# Fitting a minibinder to a helical patch on an Azospirillum STAS domain

The chemical problem at this site is that greasy and charged side chains share one surface. The target, a STAS domain-containing protein from Azospirillum, presents helices on which leucine, isoleucine and alanine lie among arginine, lysine and glutamine. A binder has to cover the hydrocarbon without stranding polar groups that give up their water.

Target sequence: MEDLRESVVVDCSGPMTLAKVDEARDRIRDSMKSARRIDIDCAEAVETSICFIQLLLAARKSAAGRGVALHVRQPISAALRDALERGGFVGAAGSPREAEEFWIGEP

Starting 73-residue minibinder: SSKNLSPKQKKKVKELLEDPDFGVPSENGIREAGSEEELKAFLKARLYFMQDEFKAEGVSLDDVVDFAYELLQ

Plausible as they may look, all the structures and binding effects here are computed, and none is measured. Every substitution is in the binder, and each trial is built on and compared with the best design so far.

## Trial 1: Asp19Ser + Gly29Ile

This pair is predicted to impair binding severely, and no reliable complex emerges. Serine cannot keep the salt bridge from the binder's loop residue Asp19 to target Lys61. Gly29, in binder helix 2, only grazes target Ile50, and a branched side chain may not fit there.

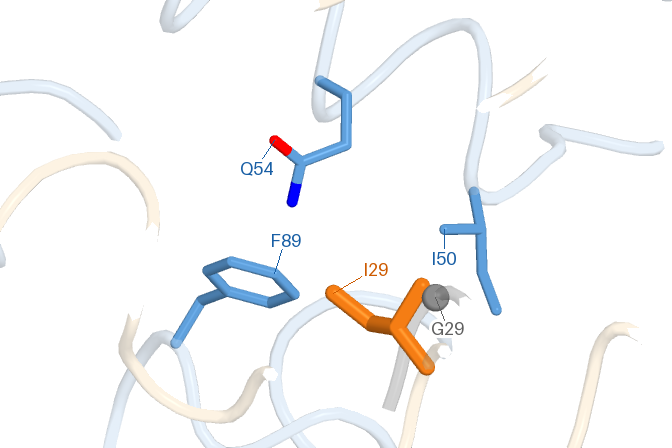
Gly29Ile near target Ile50, Gln54 and Phe89, with the old side chain gray, the new one orange and target residues blue. The close-ups each come from a single predicted structure, whose polar contacts are dashed; a bond that most other predictions lack is treated as absent in the text.

## Trial 2: Ala41Gln + Tyr48Phe + Gln51Ser

Predicted affinity is lower with these helix 3 substitutions. Binder Gln41 still meets target Leu18, while Ser51 gives up a faint contact with target Arg29. Phe48 rests on target Arg25 and Arg29 as tyrosine does, but lacks the hydroxyl that hydrogen-bonds to target Asp26, a plausible source of the loss.

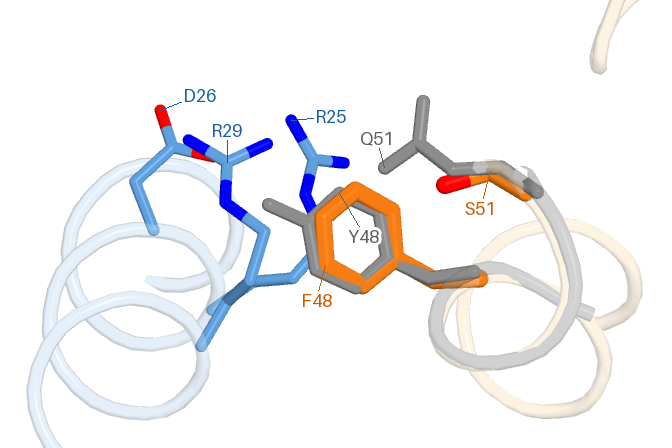
Tyr48Phe and Gln51Ser beside target Arg25, Asp26 and Arg29.

## Trial 3: Glu32Lys + Phe49Glu

These are expected to hurt badly, leaving the binder's placement uncertain. Binder Phe49 normally fills a largely nonpolar pocket lined by target Ile28, Arg29, Met32, Leu55, Ala58, Ala59 and Ser62. Burying a carboxylate there should be costly. Lys32 also reverses a binder charge near target Arg86, so the blame may be shared.

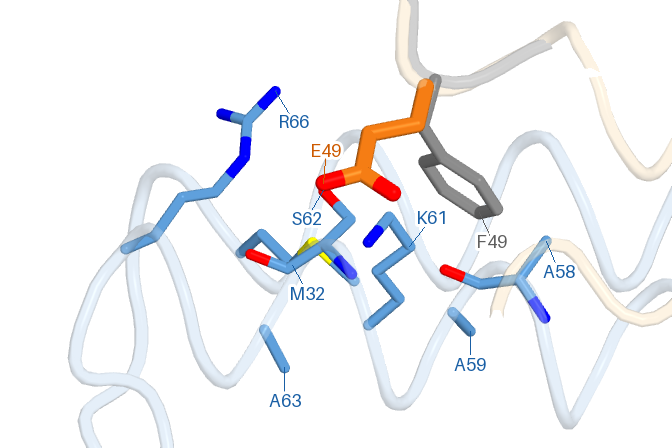
Phe49Glu, overlaid on the earlier pose, near target Met32, Ala58, Ala59 and Ser62.

## Trial 4: Pro25Arg + Glu37Ser + Lys44Arg

Predicted affinity drops steeply, and no dependable pose is found. The binder loses a loop-stiffening proline beside target Gly87 and Phe89, along with the side chain that lets Glu37 lean on target Leu18. Arg44 keeps a positive charge where lysine already sits close to target Arg25.

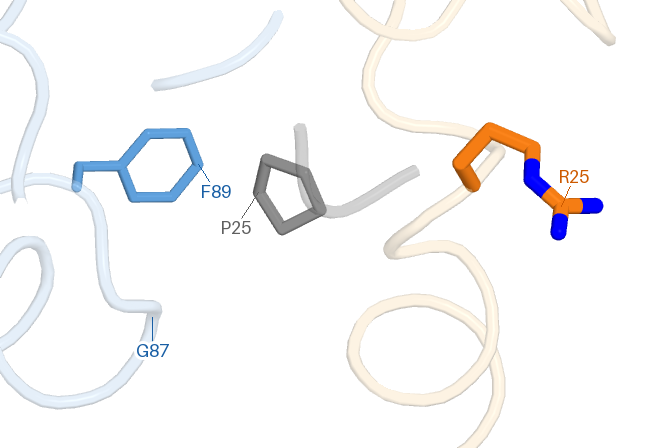
Pro25Arg, overlaid on the earlier pose, beside target Gly87 and Phe89.

## Trial 5: Phe22Glu + Asn28Ser + Tyr48Trp

The combination is predicted to impair binding greatly. Binder Glu22 pairs with target Lys61 but leaves Ala58, and Ser28 just brushes target Ile50. Trp48 loses the bond to target Asp26 and reaches into the pocket used by binder Phe49. The pose shifts, breaking the salt bridges from binder Asp19 and Asp21 to target Lys61 and the hydrogen bond from binder Arg46 to target Gln54. The new contacts apparently cannot compensate.

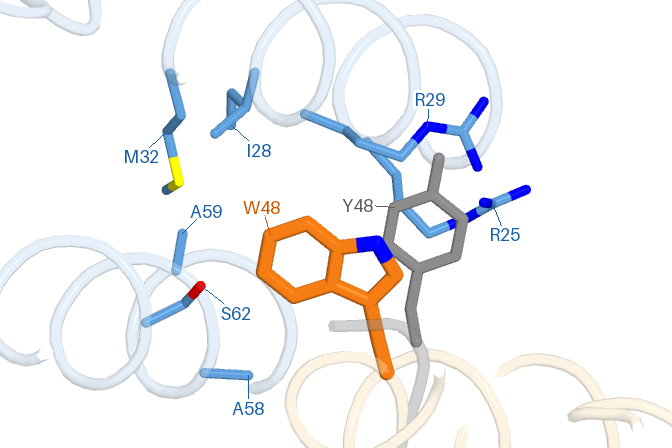
Tyr48Trp among target Arg25, Arg29, Met32 and Ala58.

## Trial 6: Tyr48Asp + Phe49Tyr

Predicted affinity is much lower. Binder Asp48 forms salt bridges with target Arg25 and Arg29, which looks attractive. However, Tyr49 lies against target Ala58, Lys61 and Ser62, abandoning Ile28, Met32 and Leu55. Its hydroxyl may be unwelcome in the pocket, and exposed ion pairs probably repay little of the lost burial.

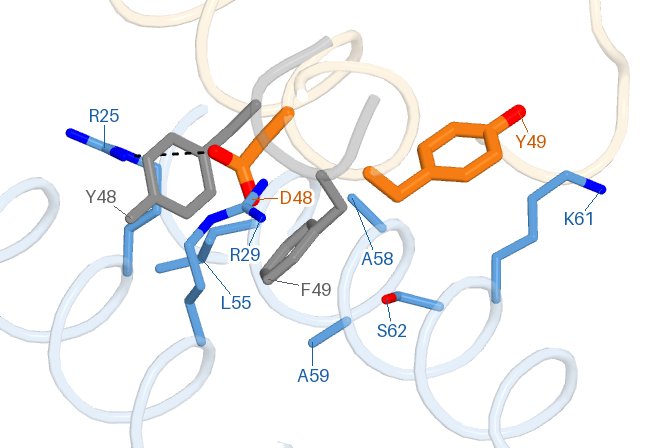
Tyr48Asp and Phe49Tyr with target Arg25, Arg29, Leu55, Ala58 and Lys61.

## Trial 7: Glu37Met + Phe42Gln

This pair is expected to hurt. Binder Met37 fails to keep the contact with target Leu18. Gln42 still touches target Ile50 and Cys51 but no longer Gln54, and an amide is probably a poorer cover for that patch than a phenyl ring.

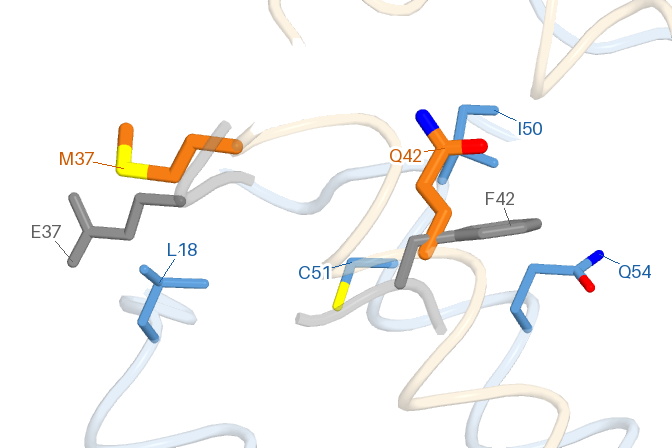
Glu37Met and Phe42Gln near target Leu18, Ile50, Cys51 and Gln54.

## Trial 8: Glu32Trp + Ala45Ser + Gln51Glu

A large fall in affinity is predicted, with no trustworthy pose. Binder Ala45 sits against target Gln54 and Leu55, and serine adds a hydroxyl there. Trp32 adds bulk near target Arg86, and Glu51 adds charge near target Arg29. The contacts cannot say which matters.

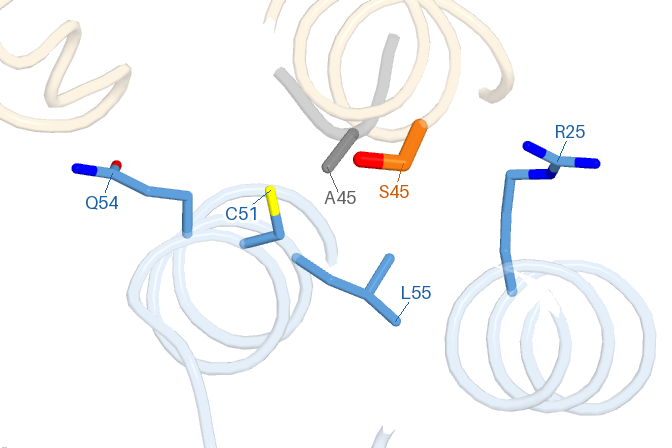
Ala45Ser with target Arg25, Cys51, Gln54 and Leu55.

## Trial 9: Phe22Tyr + Ala45Ser

Together these are predicted to improve binding, and both are carried forward. Binder Ser45 keeps alanine's packing and adds hydrogen bonds to target Arg25 and the backbone of Cys51. Tyr22 keeps its backbone bond to target Gln54 and its contact with Lys61, but leaves Ala58. Binder Val24 settles against target Ile50 and Gln54, while the bridge from binder Asp19 to target Lys61 lapses.

The well-partnered hydroxyl is an appealing explanation, although neither substitution is tested alone. Evidently serine at 45 need not cause a result like trial 8.

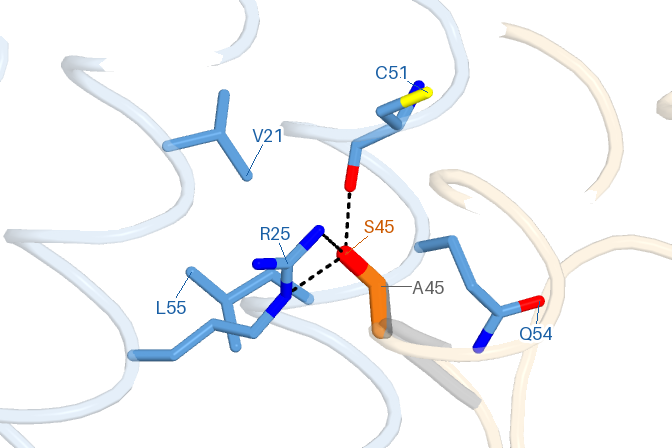
Ala45Ser among target Val21, Arg25, Cys51 and Leu55.

## Trial 10: Glu32Val + Tyr48Arg

Against the new best design so far, these are expected to hurt considerably, and the docking becomes unreliable. Binder Arg48 would put a positive charge between target Arg25 and Arg29, where repulsion is likely. Val32 shortens a binder side chain that now rests on target Ile50.

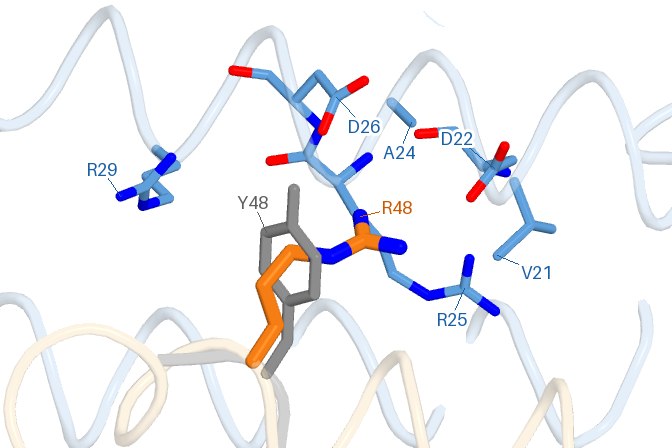
Tyr48Arg, overlaid on the earlier pose, near target Arg25, Asp26 and Arg29.

## Trial 11: Gly29Met + Gln51Glu

Predicted affinity falls sharply. Binder Glu51 gains a salt bridge to target Arg29, but binder Asp52 loses its own, so the arginine merely changes partners. Met29 finds no lasting target contact. Binder Ser45 loses its bond to target Cys51, and binder Lys44 its bridge to target Asp22. Replacing glycine may disturb the binder's own packing, which these contacts cannot show.

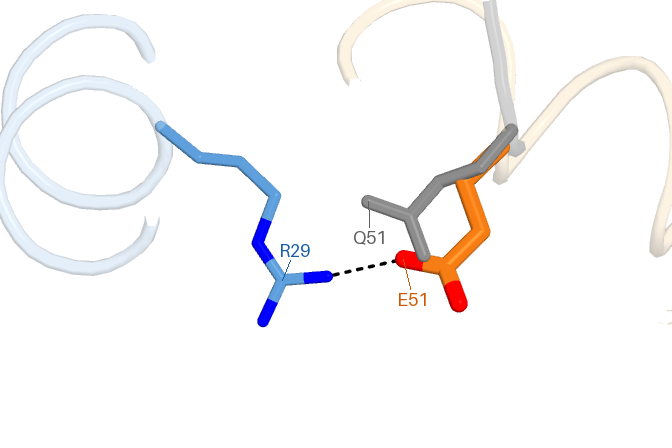
Gln51Glu beside target Arg29.

## Trial 12: Tyr48Trp + Asp52Asn

This is predicted to impair binding heavily, with no convincing complex. Binder Asn52 lacks the charge for a salt bridge to target Arg29, and Trp48 replaces the hydroxyl that reaches target Asp26. As in trial 5, the larger ring may be hard to accommodate.

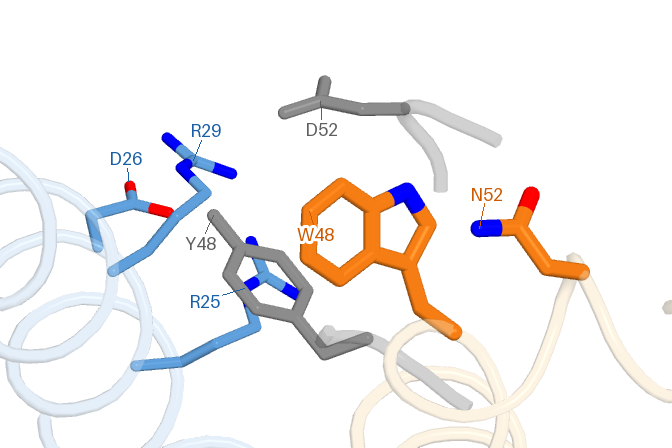
Tyr48Trp and Asp52Asn near target Arg25, Asp26 and Arg29.

## Trial 13: Tyr22Leu + Val24Phe + Arg46Leu

The trio is expected to hurt a great deal. Binder Leu22 keeps the backbone bond to target Gln54, but Phe24 scarcely reaches that glutamine and loses valine's packing on target Ile50 and Phe89. Leu46 touches target Gln54 and Ala58, yet cannot hydrogen-bond as arginine does. Target Gln54 thus loses two polar partners, a likely penalty.

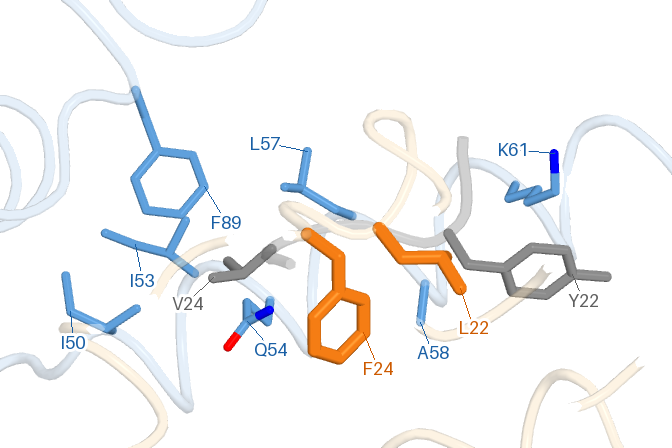
Tyr22Leu and Val24Phe around target Ile50, Gln54, Lys61 and Phe89.

## Trial 14: Ala41Gly + Tyr48Gln

Predicted affinity is far lower. Binder Gly41 nearly loses touch with target Cys51 and may loosen helix 3. Gln48 reaches target Arg25 but neither Arg29 nor Asp26, suggesting that a flexible amide cannot stand in for tyrosine. Binder Val24 also slips off target Gln54.

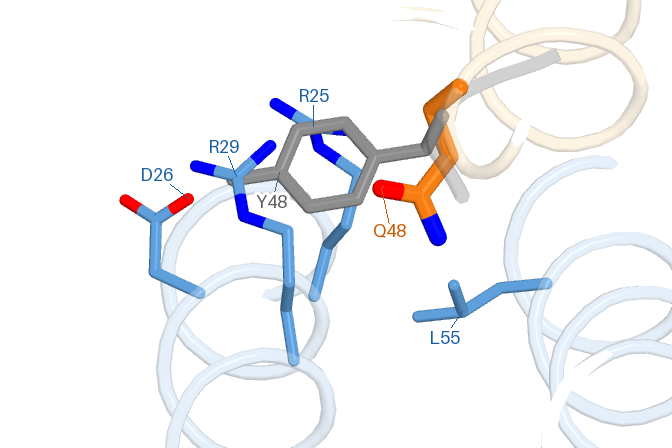
Ala41Gly's companion substitution, Tyr48Gln, with target Arg25, Asp26, Arg29 and Leu55.

## Trial 15: Tyr22Phe + Ser45Ala + Arg46Met

These are predicted to impair binding severely, and no credible pose remains. The first two undo trial 9, making this the starting binder with only Arg46Met. Since the start does dock, binder Arg46 appears important, perhaps for its hydrogen bond to target Gln54, which methionine cannot reproduce.

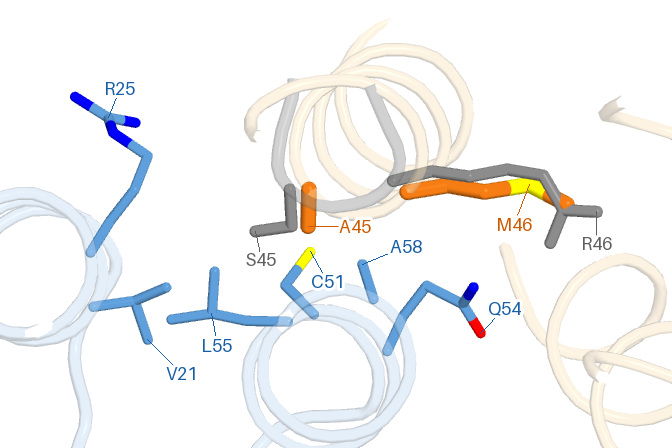
Ser45Ala and Arg46Met near target Arg25, Cys51, Gln54 and Ala58.

## Trial 16: Arg46Asn + Phe49Leu

A steep loss of affinity is predicted, again without a settled pose. Binder Asn46 is polar but may be too short to reach target Gln54. Leu49 is hydrophobic but probably underfills the pocket between target Met32 and Leu55.

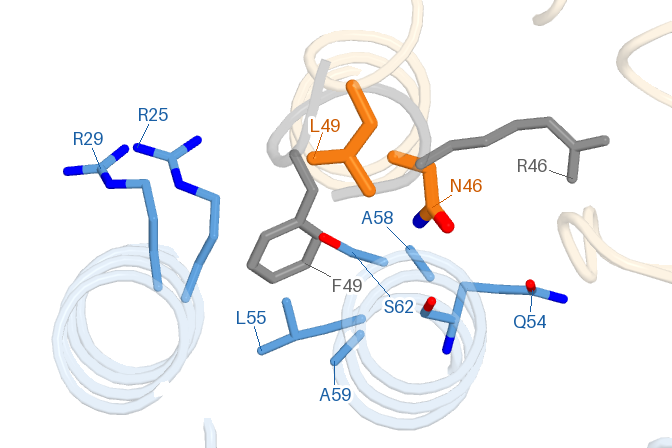
Arg46Asn and Phe49Leu near target Gln54, Leu55, Ala58 and Ala59.

## Trial 17: Glu38Phe + Phe49Met

This pair is expected to hurt badly, leaving the binding mode unresolved. Binder Phe38 puts a ring where glutamate only skims target Leu18. Met49 swaps a flat, rigid pocket filler for a flexible chain. Together with trial 16, this hints that hydrophobicity without the right shape is insufficient.

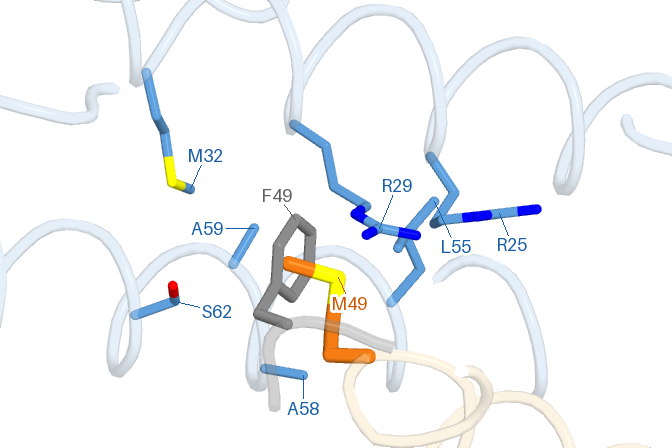
Phe49Met among target Arg29, Met32, Leu55 and Ala59.

## Trial 18: Asp21Ser + Ser45Asn + Met50Glu

Predicted affinity is higher, and all three are carried forward. Binder Asn45 keeps the hydrogen bonds to target Arg25 and the Cys51 backbone, and still packs on Leu55. Around target Lys61, binder Ser21 trades a salt bridge for a hydrogen bond, Asp19 regains its bridge, and Glu50 comes just within reach.

Binder Tyr22 returns to target Ala58, although it and Val24 lose their backbone bonds to target Gln54. A better arrangement around the lysine may contribute, but no single substitution can be credited.

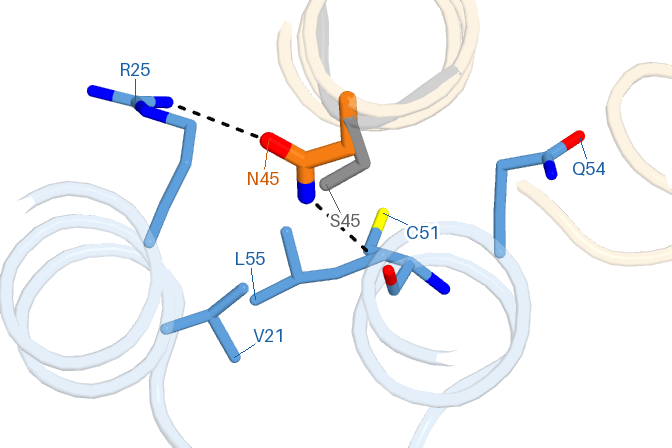
Ser45Asn with target Val21, Arg25, Cys51 and Leu55.

## Trial 19: Val24Phe + Glu38Ser

These are predicted to impair binding. Binder Phe24 keeps target Phe89 but exchanges Leu57 for Ile50, and Ser38 loses a marginal contact with target Leu18. At target Lys61, binder Glu50 gains a salt bridge while Ser21 loses its hydrogen bond. As in trial 13, the ring may be too bulky for this loop position.

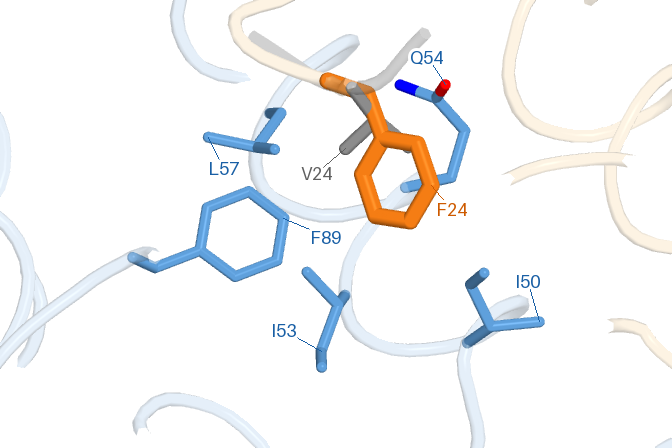
Val24Phe among target Ile50, Leu57 and Phe89.

## The best design overall

The trial 18 design finishes first, carrying Asp21Ser + Phe22Tyr + Ala45Asn + Met50Glu relative to the start. Its predicted affinity is much higher than the starting binder's, and its interface is modelled with confidence.

Final sequence: SSKNLSPKQKKKVKELLEDPSYGVPSENGIREAGSEEELKAFLKNRLYFEQDEFKAEGVSLDDVVDFAYELLQ

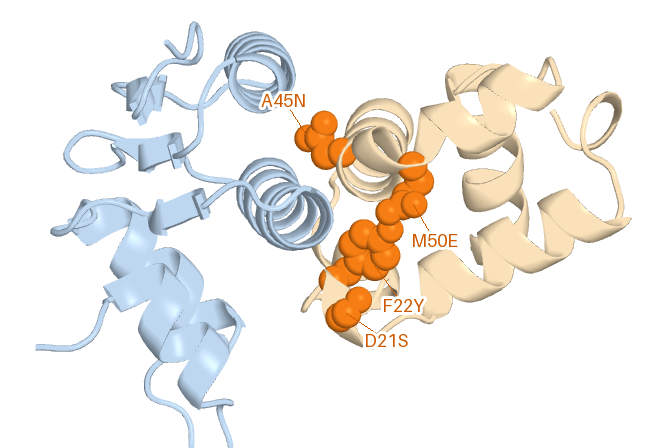
The final complex, with the target pale blue, the binder pale orange and side chains that differ from the start as orange spheres.

## What this target wants from a binder

The predictions favor an interface carried by binder helix 3. Phe49 fills the pocket around target Met32 and Leu55, and Phe42 covers target Ile50 and Gln54. Tyr48 lays its ring against target Arg25 and Arg29 while bonding to Asp26. Arg46 supplies a long hydrogen-bond donor to target Gln54, and a compact polar residue at 45, serine or asparagine, links target Arg25 and the Cys51 backbone.

In the binder's loop, they favor an aromatic residue at 22, a modest hydrophobe such as valine at 24, and acidic or hydroxyl partners for target Lys61.

They disfavor replacing binder Tyr48, Phe49 or Arg46, enlarging Gly29 or Val24, and trading buried packing for exposed salt bridges. Because every trial combines substitutions, these preferences are inferences, firmest where the same position fares alike in different company.